The target was fatty acid-binding protein 2: MSYLGKVYSLVKQENFDGFLKSAGLSDDKIQALVSDKPTQKMEANGDSYSITSTGIGGERTVSFKSGVEFDDVIGAGESVKSMYTVDGNVVTHVVKGDAGVATFKKEYNGDDLVVTITSSNWDGVARRYYKA

The starting nanobody, numbered sequentially along its chain: QLQLVESGGGLVQPGGSLRLSCEASGFTVSNYDMYWYRQAPGKQRELVAFIKSDGIIGYADSVKGRFTISRDNAKNTVYLQMNSLRPEDTAIYYCAKVLPRGGVTIHYWGKGTPVTVSS

Predicted complex (target, then binder):
Amino acid sequence: MSYLGKVYSLVKQENFDGFLKSAGLSDDKIQALVSDKPTQKMEANGDSYSITSTGIGGERTVSFKSGVEFDDVIGAGESVKSMYTVDGNVVTHVVKGDAGVATFKKEYNGDDLVVTITSSNWDGVARRYYKA
Amino acid sequence: QLQLVESGGGLVQPGGSLRLSCEASGFTVSNYDMYWYRQAPGKQRELVAFIKSDGIIGYADSVKGRFTISRDNAKNTVYLQMNSLRPEDTAIYYCAKVLPRGGVTIHYWGKGTPVTVSS
């Protein structure tokens, strides 16, 4: 998996504010997240994976196994259920919360990472583009 | 929104002392396992000390007897008292909130505070 160990930085996004609005975030939180310059790096350790990310919430490392659901806290302190699924160059993050189910599909292609965001309660699509 | 802010680092001579602070916001430190890690240049982050929510405290062998972890619930702050400092203690020190969740571990890292032990 050629994407492991690379640091991907956000370079472009489309309709992310629309997704955040559909998720019920306040305007000031939407502005903060849209203005953010996050990074992410994925690593493997045996049959486990980790994702280290940076952003407005600071640095966070999640050490997980593919397909294992866990209790998570995201955004403005919202309690959710998260699950990551690793399938080759596709890593899918499913978030289940009170507002429904959001899916963050990460597609790695060399130095490019495209994250496609959909939600059960929203008829739009958002995309975030990262470069290594 | 969770934040951890470390302070108290600096330059100190061998044999000296420093007290590091980790002030938390967005959660109550006494409800979680809180850890100190350090990272020397070119090395991975390594465990230094922890204080669990139930009060159990632990230390890496390399710092036992020299370092003391404590917590002040009124200030929502975790401390690391570092005595008898040595050049090998030189590193960036990170506070972390650690959540073990059914086979998943989440570290929420602070920004780090640099410590240099040098004559």

All structures and changes in binding described here were predicted by computation, and none was checked by experiment.

## Mutant 1: R101→G, G102→T, Y108→R

These three substitutions in the binder's CDR3 loop ranked far worse than the start. R101 had rested against target D71, G102 had grazed target V68, and Y108 had lain against target R60. The mutant could not be placed reliably, so its new contacts were unknown. A tyrosine ring offers arginine a flat surface to lean on, and losing that fit may have contributed. The start remained the working design.

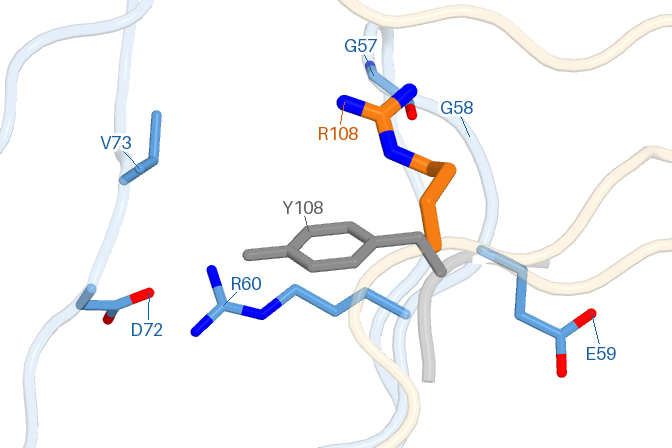
Y108→R overlaid on the earlier pose near target E59, R60 and D72, with the old side chain gray, the new one orange and target residues blue. Here and below, any dashes link polar atoms that lie close in one sampled model; a bond that most other predictions lack is treated as absent in the text.

## Mutant 2: V104→I, Y108→G

This pair was predicted to impair binding severely, and no dependable complex emerged. Binder V104 had sat against two target phenylalanines, F64 and F70. Isoleucine kept the hydrophobic character but needed more room, while glycine removed the whole side chain that had met target R60. Either crowding or lost packing could have been responsible.

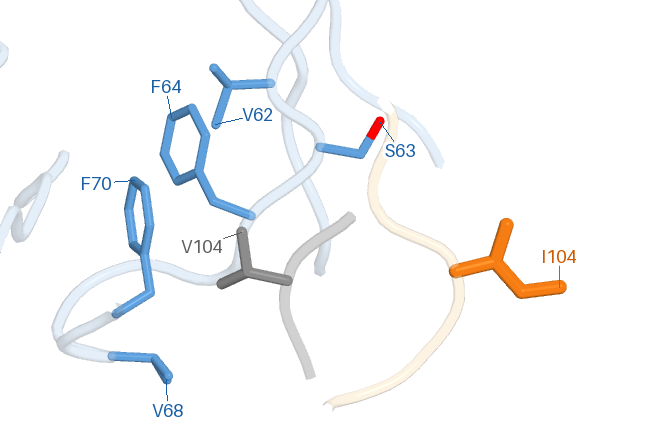
V104→I superimposed on the earlier pose, beside target V62, F64 and F70.

## Mutant 3: R101→Q, T105→M

With these two substitutions, the modelled interface improved. Binder Q101 lay against target D71, as arginine had, and added a hydrogen bond to its backbone. M105 kept threonine's main-chain hydrogen bond with target S63, an interaction that does not directly involve the side chain. The added bond was a plausible source of the gain, although neither substitution was tested alone. Both were carried into the working design.

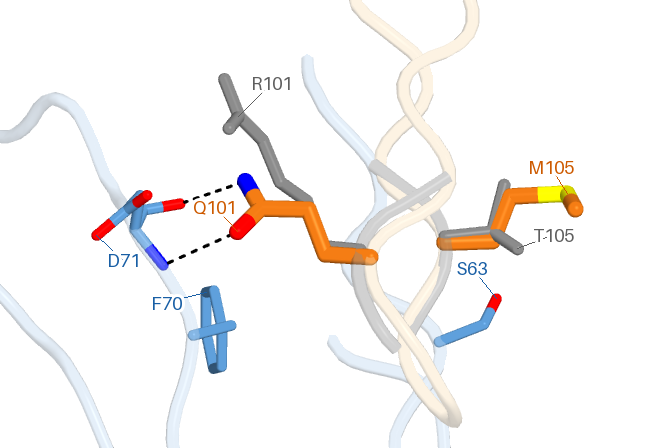
R101→Q and T105→M with target S63, F70 and D71.

## Mutant 4: I106→V, Y108→E

This combination ranked far below the new working design. Binder I106 had nestled against target V62 and F70, and valine offered that hydrophobic patch one carbon fewer. Glutamate at 108 might have seemed a natural partner for target R60, but there was no trustworthy binding geometry to support a salt bridge. Opposite charge apparently could not make up for a lost ring and a shortened hydrophobic side chain.

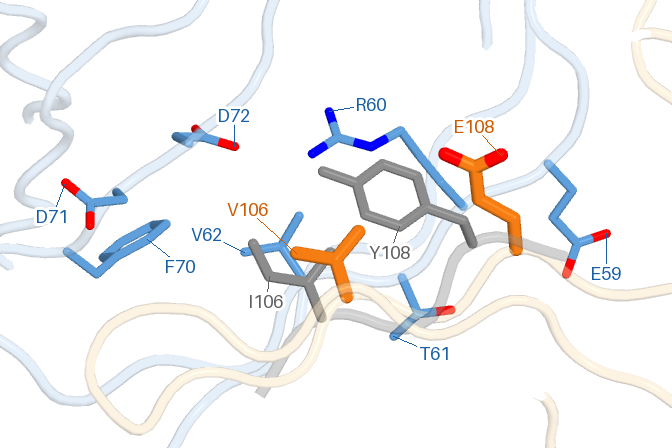
I106→V and Y108→E with target R60, V62 and F70.

## Mutant 5: H107→N, Y108→W

The modelled interface deteriorated sharply with this pair, leaving the binder's placement uncertain. H107 had made a main-chain hydrogen bond with target T61, which asparagine could in principle have kept. Tryptophan preserved an aromatic side chain for target R60, but its larger ring system may have fitted poorly. The effects of the two changes could not be separated.

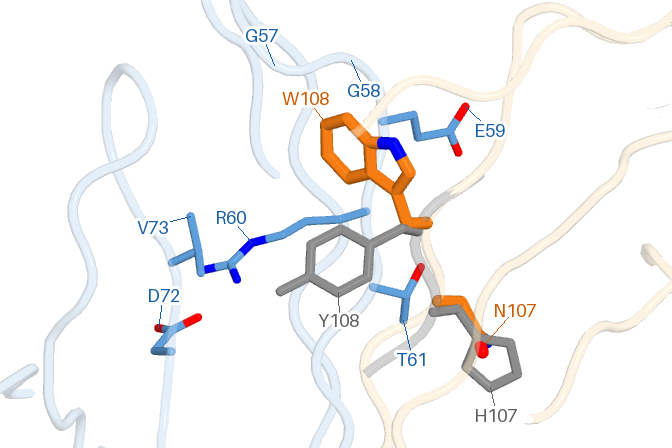
Y108→W and H107→N laid over the earlier pose, near target E59, R60 and T61.

## Mutant 6: L99→I, G103→V, M105→T

Together, these substitutions were predicted to improve binding greatly. Binder G103 had only brushed target S63, F64 and K65, whereas valine settled against K65 and V68. Binder position 99 made no lasting target contact before or after, and the restored T105 kept the backbone bond to target S63.

The new packing was the likeliest explanation, since valine supplies a nonpolar surface suited to another valine and to the hydrocarbon stem of lysine. All three incoming residues were also β-branched, which may have favored an extended loop alongside the target's strand. No substitution was isolated, and all three joined Q101 in the working design.

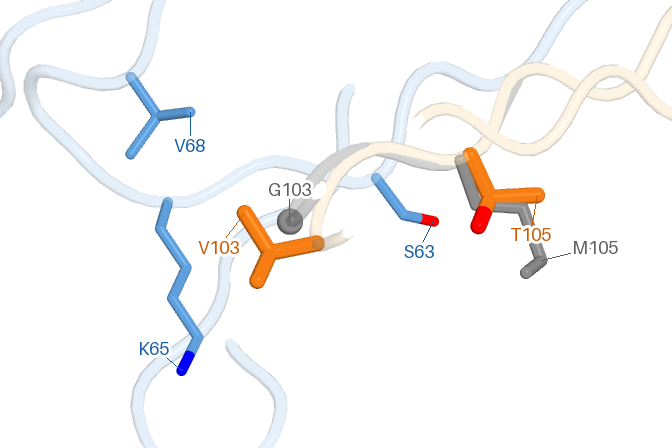
G103→V and M105→T with target S63, K65 and V68.

## Mutant 7: Q101→S, H107→Y

This mutant ranked much worse than the updated working design and had no reliable bound arrangement. Serine may have been too short to reproduce glutamine's contacts with target D71. Binder H107 had bonded to target T61 through its backbone, so the contacts gave no clear reason for tyrosine to hurt.

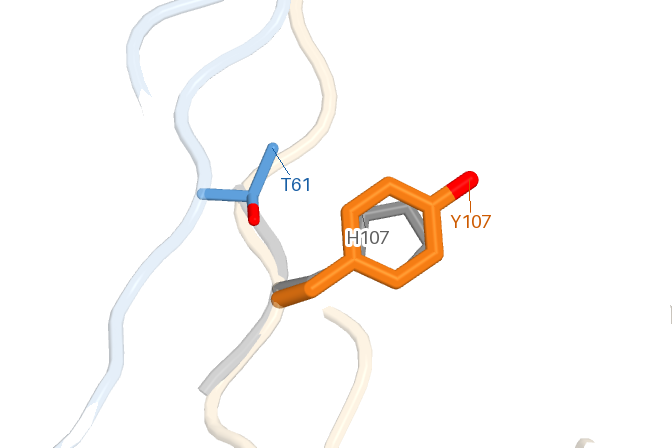
H107→Y next to target T61.

## Mutant 8: Q101→M, T105→N, I106→L

These three changes were expected to impair binding heavily, and the complex could not be modelled with confidence. Methionine lacked glutamine's amide for hydrogen bonding near target D71. Asparagine and leucine each removed β-branching from the stretch running along target V62 and S63. Leucine also rearranged isoleucine's bulk, possibly spoiling the fit against target V62 and F70.

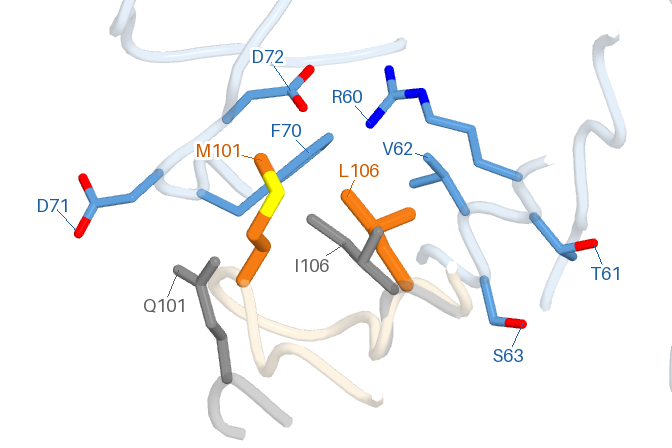
I106→L and Q101→M overlaid on the earlier pose, with target V62, F70 and D71.

## Mutant 9: V104→E, I106→R

With this pair, the modelled interface deteriorated drastically. Binder V104 and I106 had jointly covered the target's hydrophobic patch of V62, F64 and F70, and no credible arrangement replaced that packing. Burying charged groups against nonpolar side chains strips away their water with little in return, which probably made both residues poor matches.

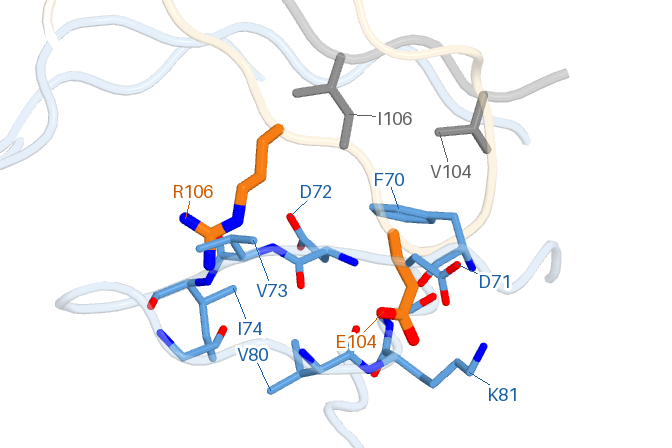
I106→R and V104→E superimposed on the earlier pose, with target residues including F70, D71, D72 and E78.

## Mutant 10: Q101→N, H107→E

The two substitutions ranked far worse than the working design, with no convincing placement on the target. Asparagine retained the amide but shortened its reach, perhaps too much for target D71. Glutamate could still have made the backbone bond to target T61, so any cost at binder position 107 went unexplained by the contacts.

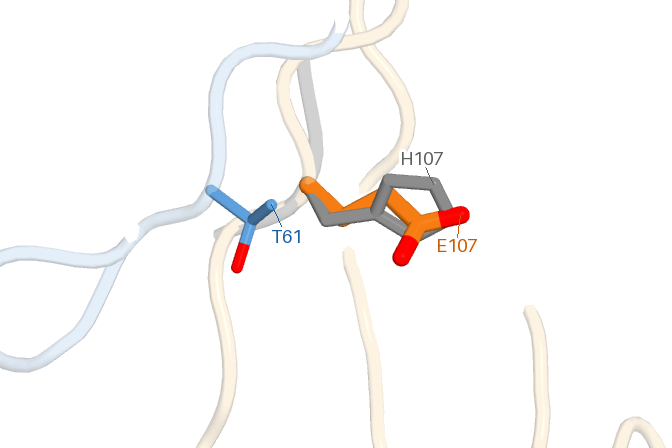
H107→E laid over the earlier pose, beside target T61.

## Mutant 11: T28→A, Q101→R

This pair was predicted to impair binding. Binder position 28, in CDR1, had no persistent target contact with either residue. R101 kept both the packing against target D71 and the hydrogen bond to its backbone, and binder Y108 even gained a hydrogen bond to target R60. The contacts therefore did not account for the decline, and they showed that the D71 bond was not unique to glutamine. The working design kept T28 and Q101.

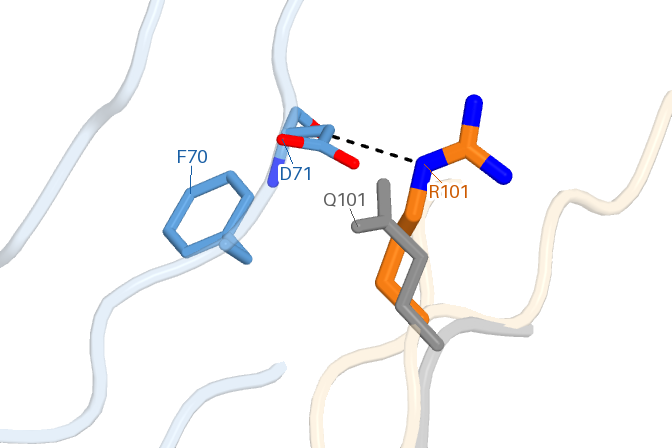
Q101→R with target F70 and D71.

## Mutant 12: Q101→Y, V104→I, T105→P

This triple mutant ranked much worse, and its bound position remained unresolved. Proline has no backbone NH and fits poorly into regular strands, so it may have disrupted the pairing with target S63. Tyrosine also replaced the glutamine at target D71, and isoleucine added bulk where valine had met target F64 and F70, so proline could not take sole blame.

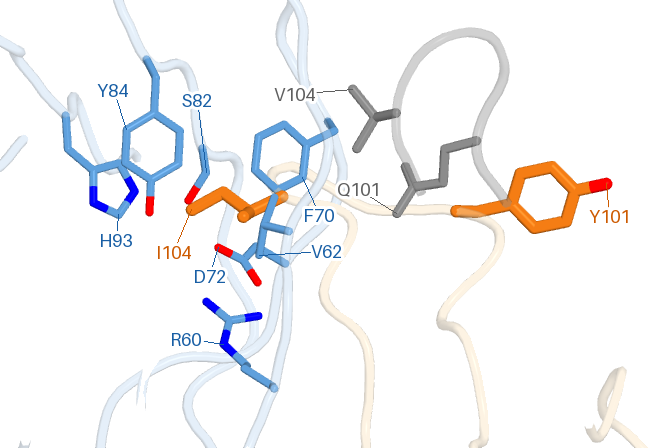
Q101→Y and V104→I overlaid on the earlier pose, with target residues including V62, F70 and Y84.

## Mutant 13: I106→V, H107→L

The modelled interface deteriorated greatly under these substitutions, and no new contacts could be assigned. As in mutant 4, valine may have covered target V62 and F70 less fully than isoleucine. Leucine removed histidine's polar ring, although the bond to target T61 had needed only the main chain.

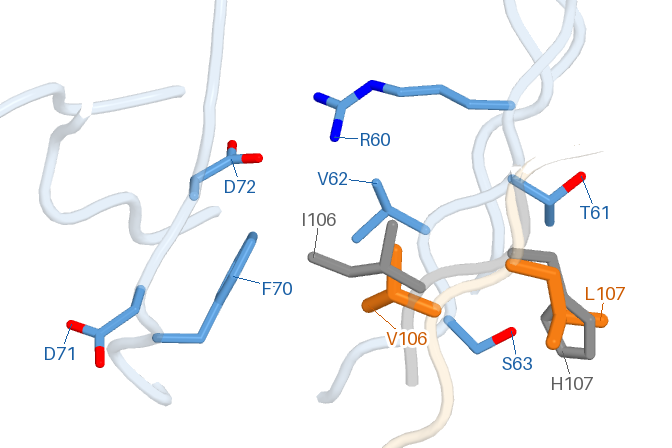
I106→V and H107→L superimposed on the earlier pose, near target T61, V62 and F70.

## Mutant 14: Q101→R, T105→Y, Y108→N

These substitutions were predicted to impair binding strongly and yielded no reliable complex. Earlier designs with R101 had still docked, which cast more suspicion on the other two changes. Asparagine removed the ring that had met target R60, while tyrosine added a bulky ring at the position paired with target S63.

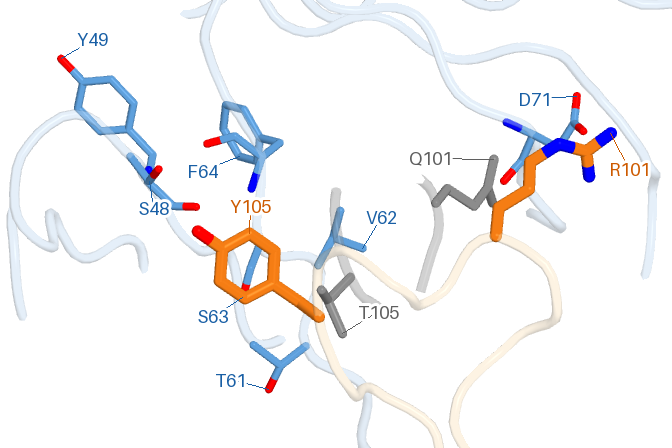
T105→Y and Q101→R laid over the earlier pose, with target Y49, S63 and D71.

## Mutant 15: V103→T, V104→W, Y108→K

This set ranked far below the working design and could not be positioned with any certainty. Threonine brought a hydroxyl to the position facing target K65 and V68, and tryptophan was probably oversized for the site at target F64 and F70. Lysine gave up the aromatic surface against target R60. Any of these could have contributed.

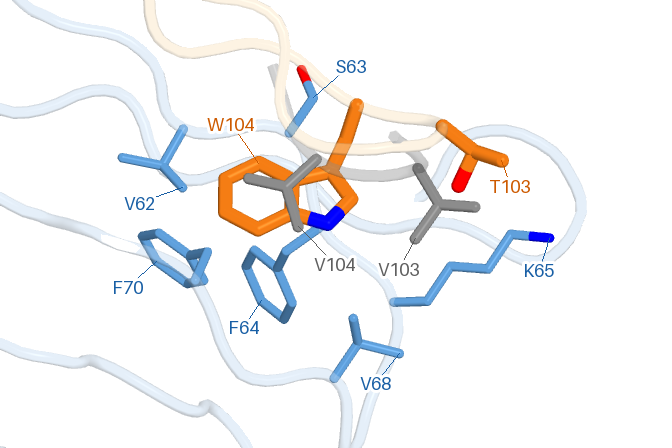
V104→W and V103→T overlaid on the earlier pose, with target F64, K65, V68 and F70.

## What the predictions favored

The best design was mutant 6, which ranked far better than the start and differed from it by L99→I, R101→Q and G103→V.

Its sequence: QLQLVESGGGLVQPGGSLRLSCEASGFTVSNYDMYWYRQAPGKQRELVAFIKSDGIIGYADSVKGRFTISRDNAKNTVYLQMNSLRPEDTAIYYCAKVIPQGVVTIHYWGKGTPVTVSS

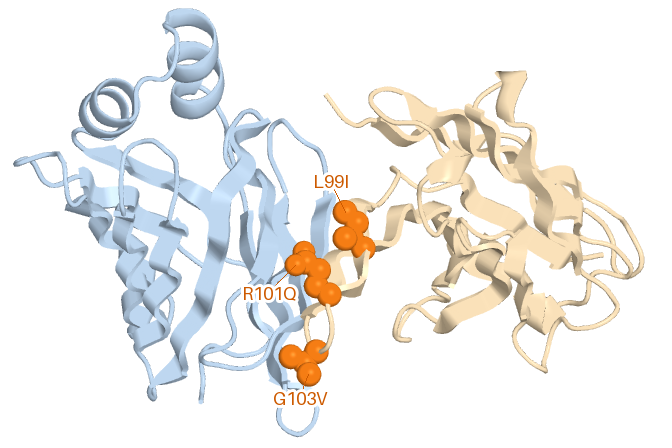
The whole final complex, with the target pale blue, the binder pale orange and side chains that differ from the start as orange spheres.

The predictions favored a binder that ran alongside the target's strand, with backbone hydrogen bonds from binder T105, H107 and W109 to target S63, T61 and E59, respectively. Framework W109 also lay against target E59 and R60 and hydrogen-bonded to T61, while framework R45 formed a salt bridge with target E59. Neither framework residue was varied.

The preferred side chains were compact and hydrophobic in the middle of the site: V103 against target K65 and V68, V104 against F64 and F70, and I106 against V62 and F70. They were flanked by glutamine at 101 for target D71 and tyrosine at 108 for target R60. Position 105 kept its backbone bond with either threonine or methionine.

The predictions argued against charge on the hydrophobic patch, proline in the paired strand, and assuming that a similar residue was a safe replacement. Every mutant that altered binder V104, I106, H107 or Y108 ranked far worse. Those substitutions always came with others, so their individual costs remained uncertain, but the favored designs kept all four residues intact.